Design review of an antibody Fv against a Bacteroidaceae PARP-type domain-containing protein

Target sequence: MPKEINRRKPIARKQHKCNFCGGIIEKGEKYDNATLEFDGTVYTWKSHLHCLNIASEIDDYDEEGISEDDFATWINEYVHDNHYDDEIDDICVEWQNKSIPELAKMIDKELHIELK

Starting Fv: VH: EVQLVESGGGLVQPGGSLRLSCAASGLKSGLRYMSWVRQAPGKGLEWVSVFRYRDKTYNADSVKGRFTISRDNSKNTLYLQMNSLRAEDTAVYYCARHLQLGSMGVWGQGTTVTVSS VL: DIQMTQSPSSLSASVGDRVTITCRASQSVGIFLNWYQQKPGKAPKLLIYAASKLHSGVPSRFSGSGSGTDFTLTISSLQPEDFAIYYCQEYNLKTNMSTFGPGTKVDIK

The predicted pose of the binder on its target:
């Protein structure tokens, strides 16, 4: 597991790239900013709050933590498991032709119903 | 029109092994997301094992290390290999296909496993 | 690990009665809660998925509600064919495991 050195949830003063989904953290958006250490390397991990929430659902036994590729894989598996349409032999139309950032928002909205 | 038919149940001594089969028909995409669920005589339903997208499998703690779920897509057949059987494994075993959001929408008729001395 | 309870464990009601069955989870399961009907000697049948969504072909007298830890299955006007045991089932998104509730037996007078 990467070691957490510092973590803040600032308001973005410019655009940033989310390290989970690869999408844009917009100016004015509250986001997660973590300083991490792994194997002697210190680095910054910036993420949408909704992407951080999704990442908490991922079963992470990997010492390196959850990569952008791990996140994308989980997103695609979630959609295939939970929104597949046997009639068309494909994921449900509402979920087709979406980028990983778009799918993350859709999944967070679905999972957010659980929070209370 | 998806239909599931279990087979391979029977009487077995404690410590023995059995392999259950679940033959599927009417599938367009193969055995995408499937579970085994069991029901002991006079008892409720107990989820046992799942096979999901990208060949990921998960087992209930009560059977972990003893039971293995697998599939053969060329035969549209799901399997449950049961080893080191115990009396408490006595049950009707159903296979089920998952639909949306964790639900199990298509079920077989069940096959009976009896573990007895 | 999530523990599920159901209330009541059994009930008797007349044709036409409104029947309510509850399911409680030991921790939040969000909307990942499904309801099944099982008749003697038969496999379970899916009724409700995602807490409140009616499965295809299920009569509209069945409805589900709730989120988080407390869920309800309602039969608005009980029919003779509704004699069965009803199970709730949670799906744990993080562990990929499921737990069924202990069941509620509905007898028709």
């Amino acid at each position: 597991m990467p070691k957490e050195i510092n973590r803040r949830k600032p308001i973005a003063r410019k655009q940033h790239k989310c390290n989970f989904c690869g999408g844009i953290i917009e100016k004015g958006e509250k986001y997660d900013n973590a300083t991490l250490e792994f194997d002697g390397t210190v680095y910054t991990w910036k993420s949408h709050l909704h992407c951080l929430n999704i990442a908490s659902e991922i079963d992470d036994y990997d010492e390196e933590g959850i990569s952008e590729d791990d996140f994308a894989t989980w997103i695609n598996e979630y959609v295939h498991d939970n929104h597949y349409d046997d009639e068309i032999d494909d994921i449900c139309v509402e979920w087709q032709n979406k980028s990983i950032p778009e799918l993350a928002k859709m999944i967070d909205k679905e999972l957010h119903i659980e929070l209370k | 029109e998806v239909q599931l038919v279990e087979s391979g149940g029977g009487l077995v001594q404690p410590g023995g092994s059995l392999r259950l089969s679940c033959a599927a028909s009417g599938l367009k995409s193969g055995l995408r997301y499937m579970s085994w669920v069991r029901q002991a005589p006079g008892k409720g339903l107990e989820w046992v094992s799942v096979f999901r997208y990208r060949d990921k499998t998960y087992n209930a703690d009560s059977v972990k290390g003893r039971f293995t779920i697998s599939r053969d897509n060329s035969k549209n057949t799901l399997y449950l290999q049961m080893n080191s059987l115990r009396a408490e494994d006595t049950a009707v075993y159903y296979c089920a296909r998952h639909l949306q959001l964790g639900s199990m929408g298509v079920w077989g008729q069940g096959t009976t496993v009896t573990v007895s001395s | 690990d999530i523990q599920m309870t159901q209330s009541p464990s059994s009930l008797s009601a007349s044709v036409g009665d409104r029947v309510t069955i509850t399911c409680r989870a030991s921790q939040s399961v969000g909307i990942f809660l499904n309801w099944y009907q099982q008749k003697p000697g038969k496999a379970p049948k899916l009724l409700i998925y995602a807490a409140s969504k009616l499965h295809s072909g299920v009569p509209s007298r069945f409805s589900g509600s709730g989120s988080g830890t407390d869920f309800t299955l309602t039969i608005s006007s009980l029919q003779p064919e509704d004699f069965a045991i009803y199970y709730c089932q949670e799906y744990n998104l993080k562990t990929n495991m499921s737990t069924f509730g202990p069941g509620t037996k509905v007898d028709i007078k």

The Fv sits on an acidic, largely helical surface. Its heavy chain covers target E77 and H80 through D86, while its light chain meets target E57, W74, Y78 and L111. Numbering is sequential along each chain. All structures and outcomes here are computed, not measured. The starting Fv is the first baseline.

The first candidate combines heavy-chain S29V and R54K. S29 grazes target Y84 and D89, and R54 forms a salt bridge with target E77. If you make both mutations, predicted binding drops sharply. No reliable pose emerges, so neither can be singled out.

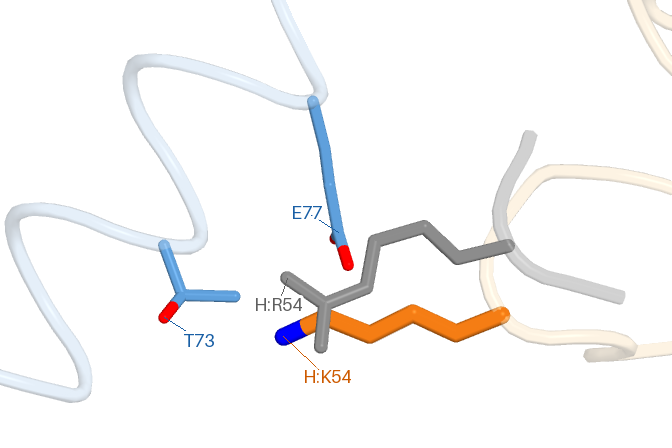
Heavy-chain R54K laid onto the earlier pose near target T73 and E77, with the old side chain gray, the new orange and target residues blue. Only one of the repeated predictions is pictured each time, with dashes for its possible hydrogen bonds; the text counts only contacts that most of the models share.

Next come heavy-chain Y53A and L101T. Y53 rests against target E77 and H80, and L101 against target N82 and H83. With these mutations, the Fv is predicted to grip far worse. Its placement becomes uncertain, perhaps because both side chains lose packing surface.

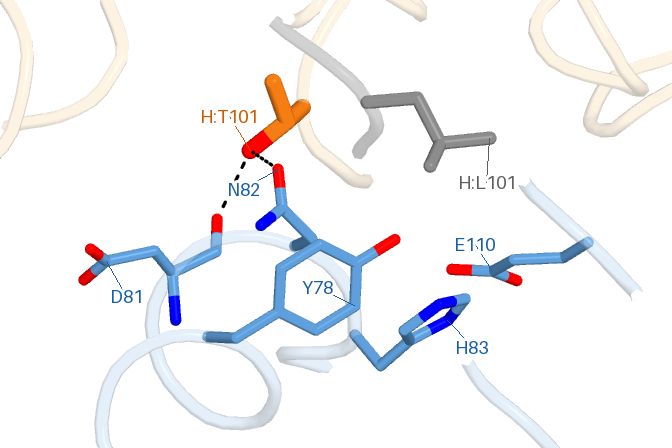
Heavy-chain L101T near target N82 and H83.

Heavy-chain S29L and L101W are then joined by light-chain L93V, which shortens a leucine lying against target E57, W74, Y78 and L111. The computed verdict is strongly destabilizing for binding. Without a dependable pose, the cause stays open.

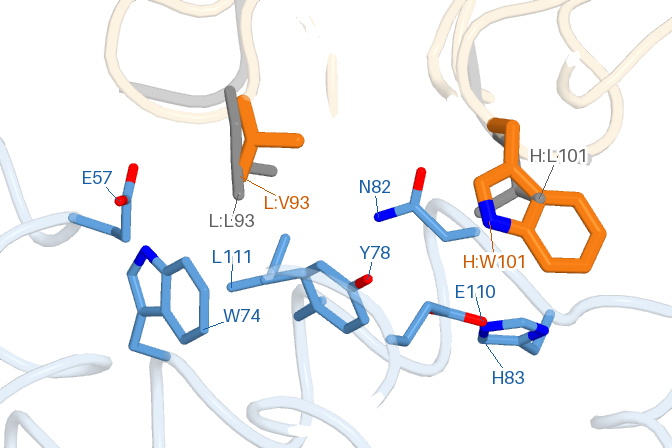
Heavy-chain L101W and light-chain L93V near target W74, Y78, N82 and H83.

Heavy-chain Y33L replaces a ring that leans on target D81. Per the model, it probably lowers affinity. Leucine still touches D81, but the salt bridge from heavy-chain R52 to target E77 disappears. A purely nonpolar side chain may be a poor partner for aspartate.

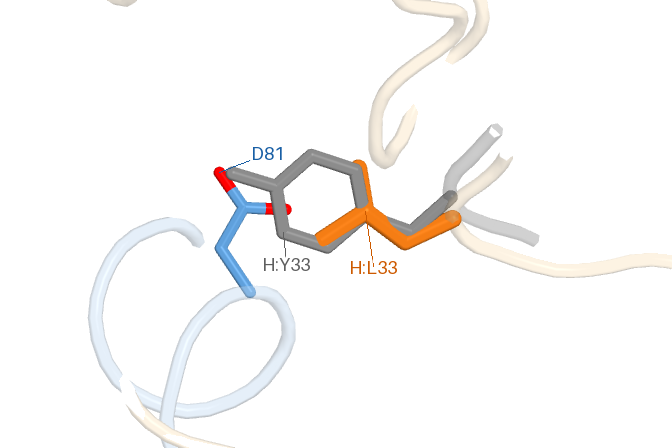
Heavy-chain Y33L beside target D81.

Heavy-chain S29T adds a methyl to the serine skimming target Y84 and D89. It is expected to impair binding. Threonine settles against D89, and heavy-chain R52 again loses target E77, though these shifts offer no firm explanation.

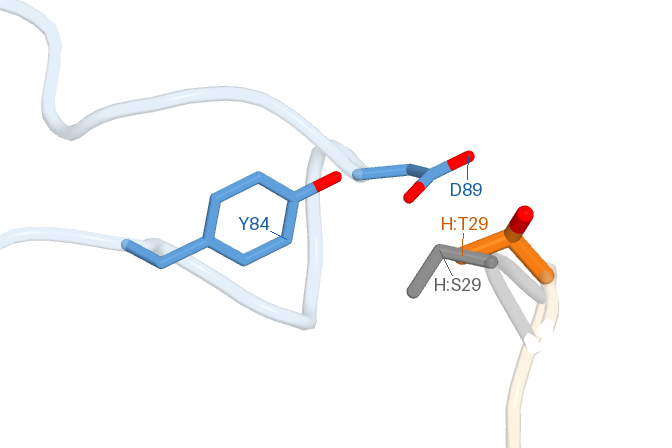
Heavy-chain S29T near target Y84 and D89.

Heavy-chain Q100R and G102Q alter residues that only brush the target, Q100 at N82, Y84 and C92, and G102 at N82. Relative to the baseline, they make the predicted interaction stronger. R100 hydrogen-bonds to target H83, lies against C92 and forms a salt bridge with E94, while Q102 hydrogen-bonds to target N82. Longer polar side chains apparently reach unused partners, outweighing the lost bonds from heavy-chain R32 to target H80 and R52 to target E77. The pair becomes the baseline.

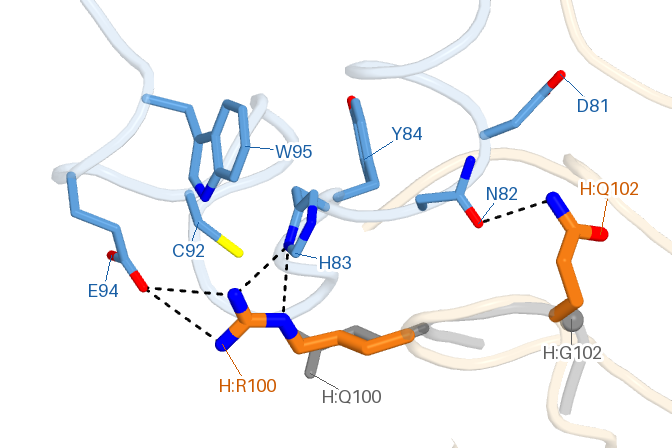
Heavy-chain Q100R and G102Q near target N82, H83, C92 and E94.

The next candidate carries heavy-chain Y53D, R100S and L101Y, changing the residues on target E77 and H80, on E94, and on N82 and H83, respectively. If you make all three, modelled binding falls steeply. D53 loses steady contact and S100 gives up the salt bridge, although Y101 gains a hydrogen bond to target E110. Removing a positive charge and adding a negative one likely suits this acidic surface badly.

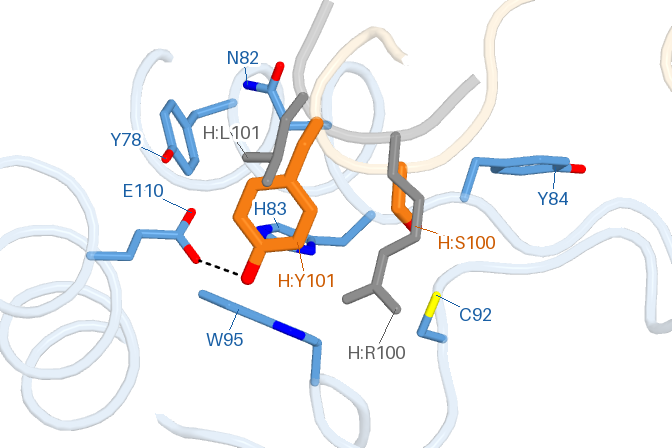
Heavy-chain L101Y and R100S near target N82, H83, C92 and E110.

Light-chain G30Y puts a ring where glycine makes no lasting contact. With it, the Fv is predicted to grip better. Y30 lies against target E57 and L111 and hydrogen-bonds to E57, plausibly because tyrosine offers both a nonpolar face and a hydroxyl. It joins the baseline.

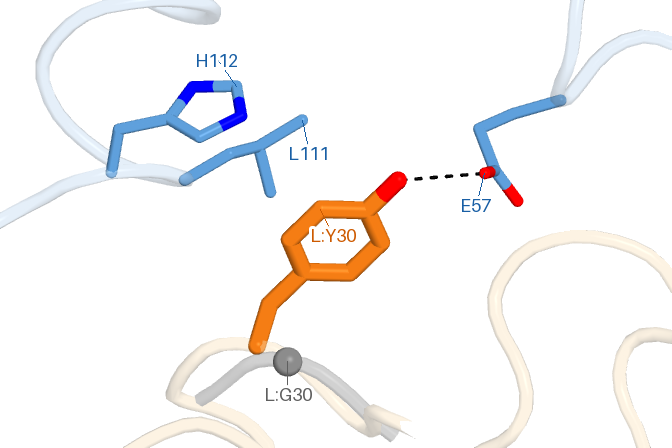
Light-chain G30Y near target E57 and L111.

Heavy-chain K56R exchanges a lysine paired with target E77. The computed verdict is about neutral for binding. Arginine keeps the same packing and salt bridge, suggesting either positive residue serves. The baseline retains lysine.

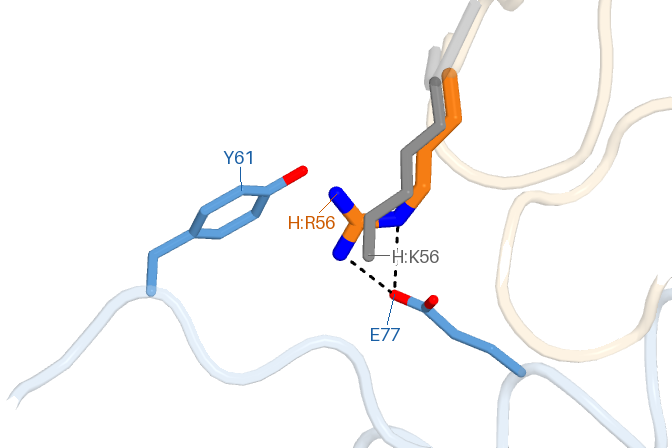
Heavy-chain K56R near target Y61 and E77.

Heavy-chain Y33R comes with light-chain F32Y and A50L. Y33 contacts target D81, F32 rests on target Y78, N82 and L111, and A50 has no steady partner. Per the model, the set probably lowers affinity greatly. No trustworthy pose remains to show why, though all three side chains get longer and could crowd the interface.

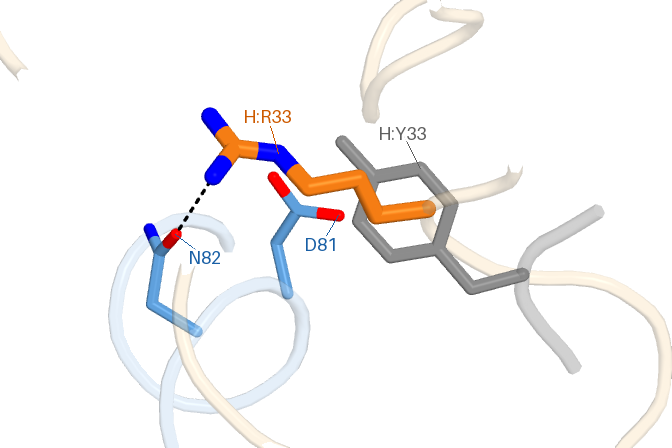
Heavy-chain Y33R near target D81 and N82.

Light-chain A51I and L93R change an alanine without regular contacts and the leucine on target E57, W74 and Y78. Together they are expected to impair binding severely. I51 stays disengaged. R93 forms a salt bridge with E57 but leaves the aromatic residues, and light-chain Y30 loses E57. The new charge pair seems a poor trade for those contacts.

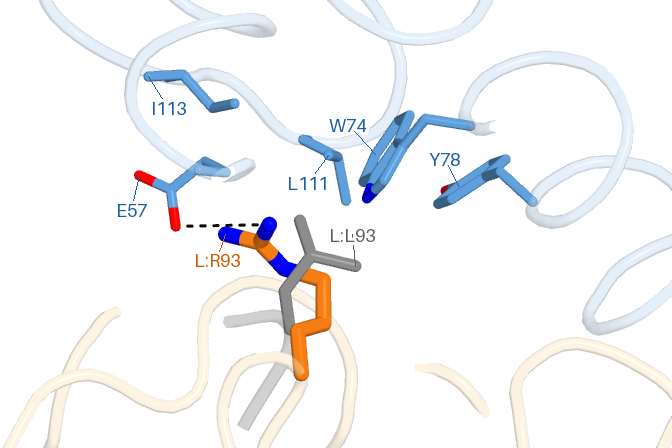
Light-chain L93R near target E57, W74 and Y78.

Heavy-chain R100F and L101V accompany light-chain Y30F. The old residues engage target H83, C92 and E94, target N82 and H83, and target E57 and L111, respectively. Relative to the baseline, the predicted interaction is weaker. Both phenylalanines retain packing but lose the polar bonds, while V101 keeps only its backbone hydrogen bond to N82. Nonpolar contact alone appears insufficient, though the effects cannot be separated.

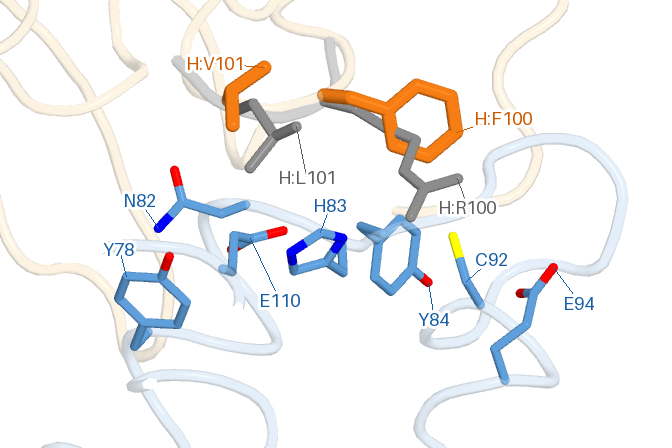
Heavy-chain R100F and L101V near target N82, H83, C92 and E94.

Heavy-chain Y33N, R52K and K56R rework the residues around target E77 and D81: Y33 touches D81, R52 pairs with both, and K56 pairs with E77. If you make these mutations, predicted binding goes up. N33 hydrogen-bonds to the side chain and backbone of D81, K52 pairs with D81 alone, and R56 bridges both acids. Since K56R alone is about neutral, the gain probably needs one or both of the other mutations. All three enter the baseline.

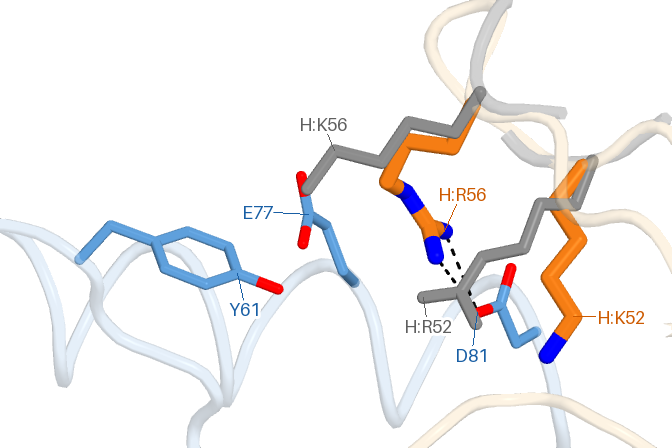
Heavy-chain K56R and R52K near target E77 and D81.

Heavy-chain N33K and K52R alter partners of target D81, while light-chain Y30V replaces the ring on target E57, L111 and I113. With these mutations, the modelled grip is much worse. R52 regains target E77, but K33 scarcely reaches D81, heavy-chain R56 lets go of it, and V30 keeps only L111. Extra positive charge apparently cannot replace well-placed hydrogen bonds and packing.

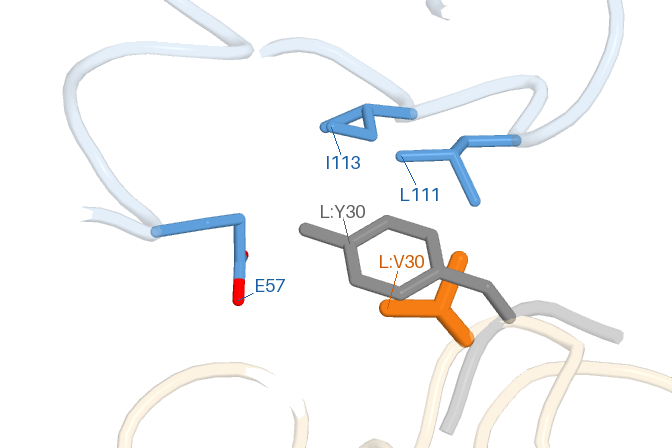
Light-chain Y30V near target E57, L111 and I113.

Light-chain L93Y enlarges the leucine on target E57, W74 and Y78. The computed verdict is strongly destabilizing for binding. Y93 trades Y78 for target L111, and light-chain Y30 loses target E57 and I113, suggesting that the rings compete for space.

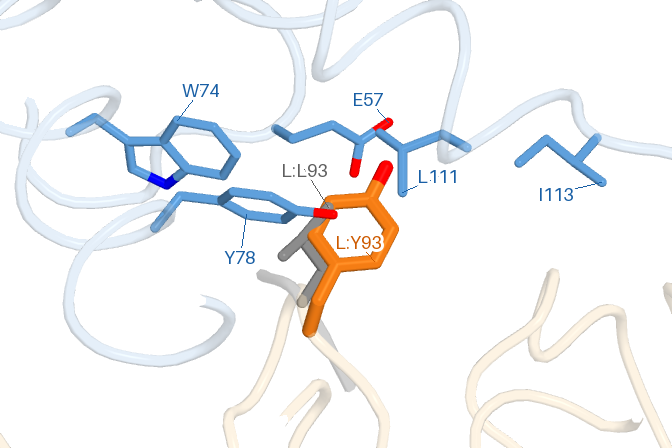
Light-chain L93Y near target E57, W74, Y78 and L111.

The best design carries heavy-chain Y33N, R52K, K56R, Q100R and G102Q with light-chain G30Y. It has a confidently modelled interface and is predicted to bind far better than the starting Fv.

Final Fv: VH: EVQLVESGGGLVQPGGSLRLSCAASGLKSGLRNMSWVRQAPGKGLEWVSVFKYRDRTYNADSVKGRFTISRDNSKNTLYLQMNSLRAEDTAVYYCARHLRLQSMGVWGQGTTVTVSS VL: DIQMTQSPSSLSASVGDRVTITCRASQSVYIFLNWYQQKPGKAPKLLIYAASKLHSGVPSRFSGSGSGTDFTLTISSLQPEDFAIYYCQEYNLKTNMSTFGPGTKVDIK

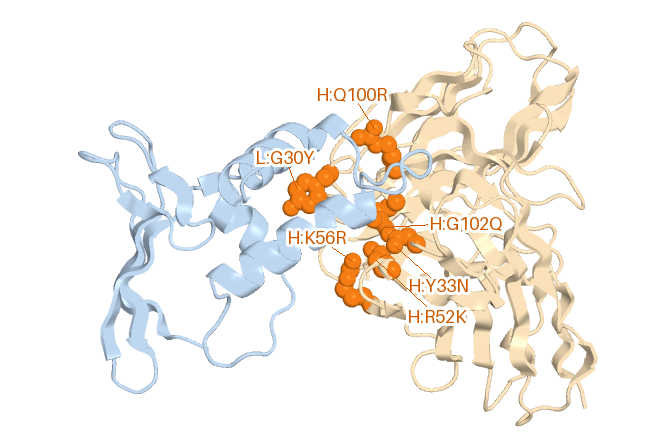
The final complex, with the target pale blue, the binder pale orange and side chains that differ from the start as orange spheres.

For this target, the predictions favor positive heavy-chain residues facing the acids: K52, R54 and R56 at target E77 and D81, R97 at D86, and R100 at E94. They also favor neutral hydrogen-bonding side chains, with heavy-chain N33 at target D81 and Q102 at N82, alongside packing from heavy-chain Y53 and L101. Much of this evidence comes from combined mutations.

In the light chain, they favor tyrosine at 30, spanning target E57 and L111, and leucine at 93 against target W74 and Y78. They argue against tyrosine at light-chain 93, leucine at heavy-chain 33 and threonine at heavy-chain 29. More tentatively, they discourage shrinking heavy-chain Y53 or L101, and adding positive charge at heavy-chain 33 or light-chain 93 simply because an acid is nearby.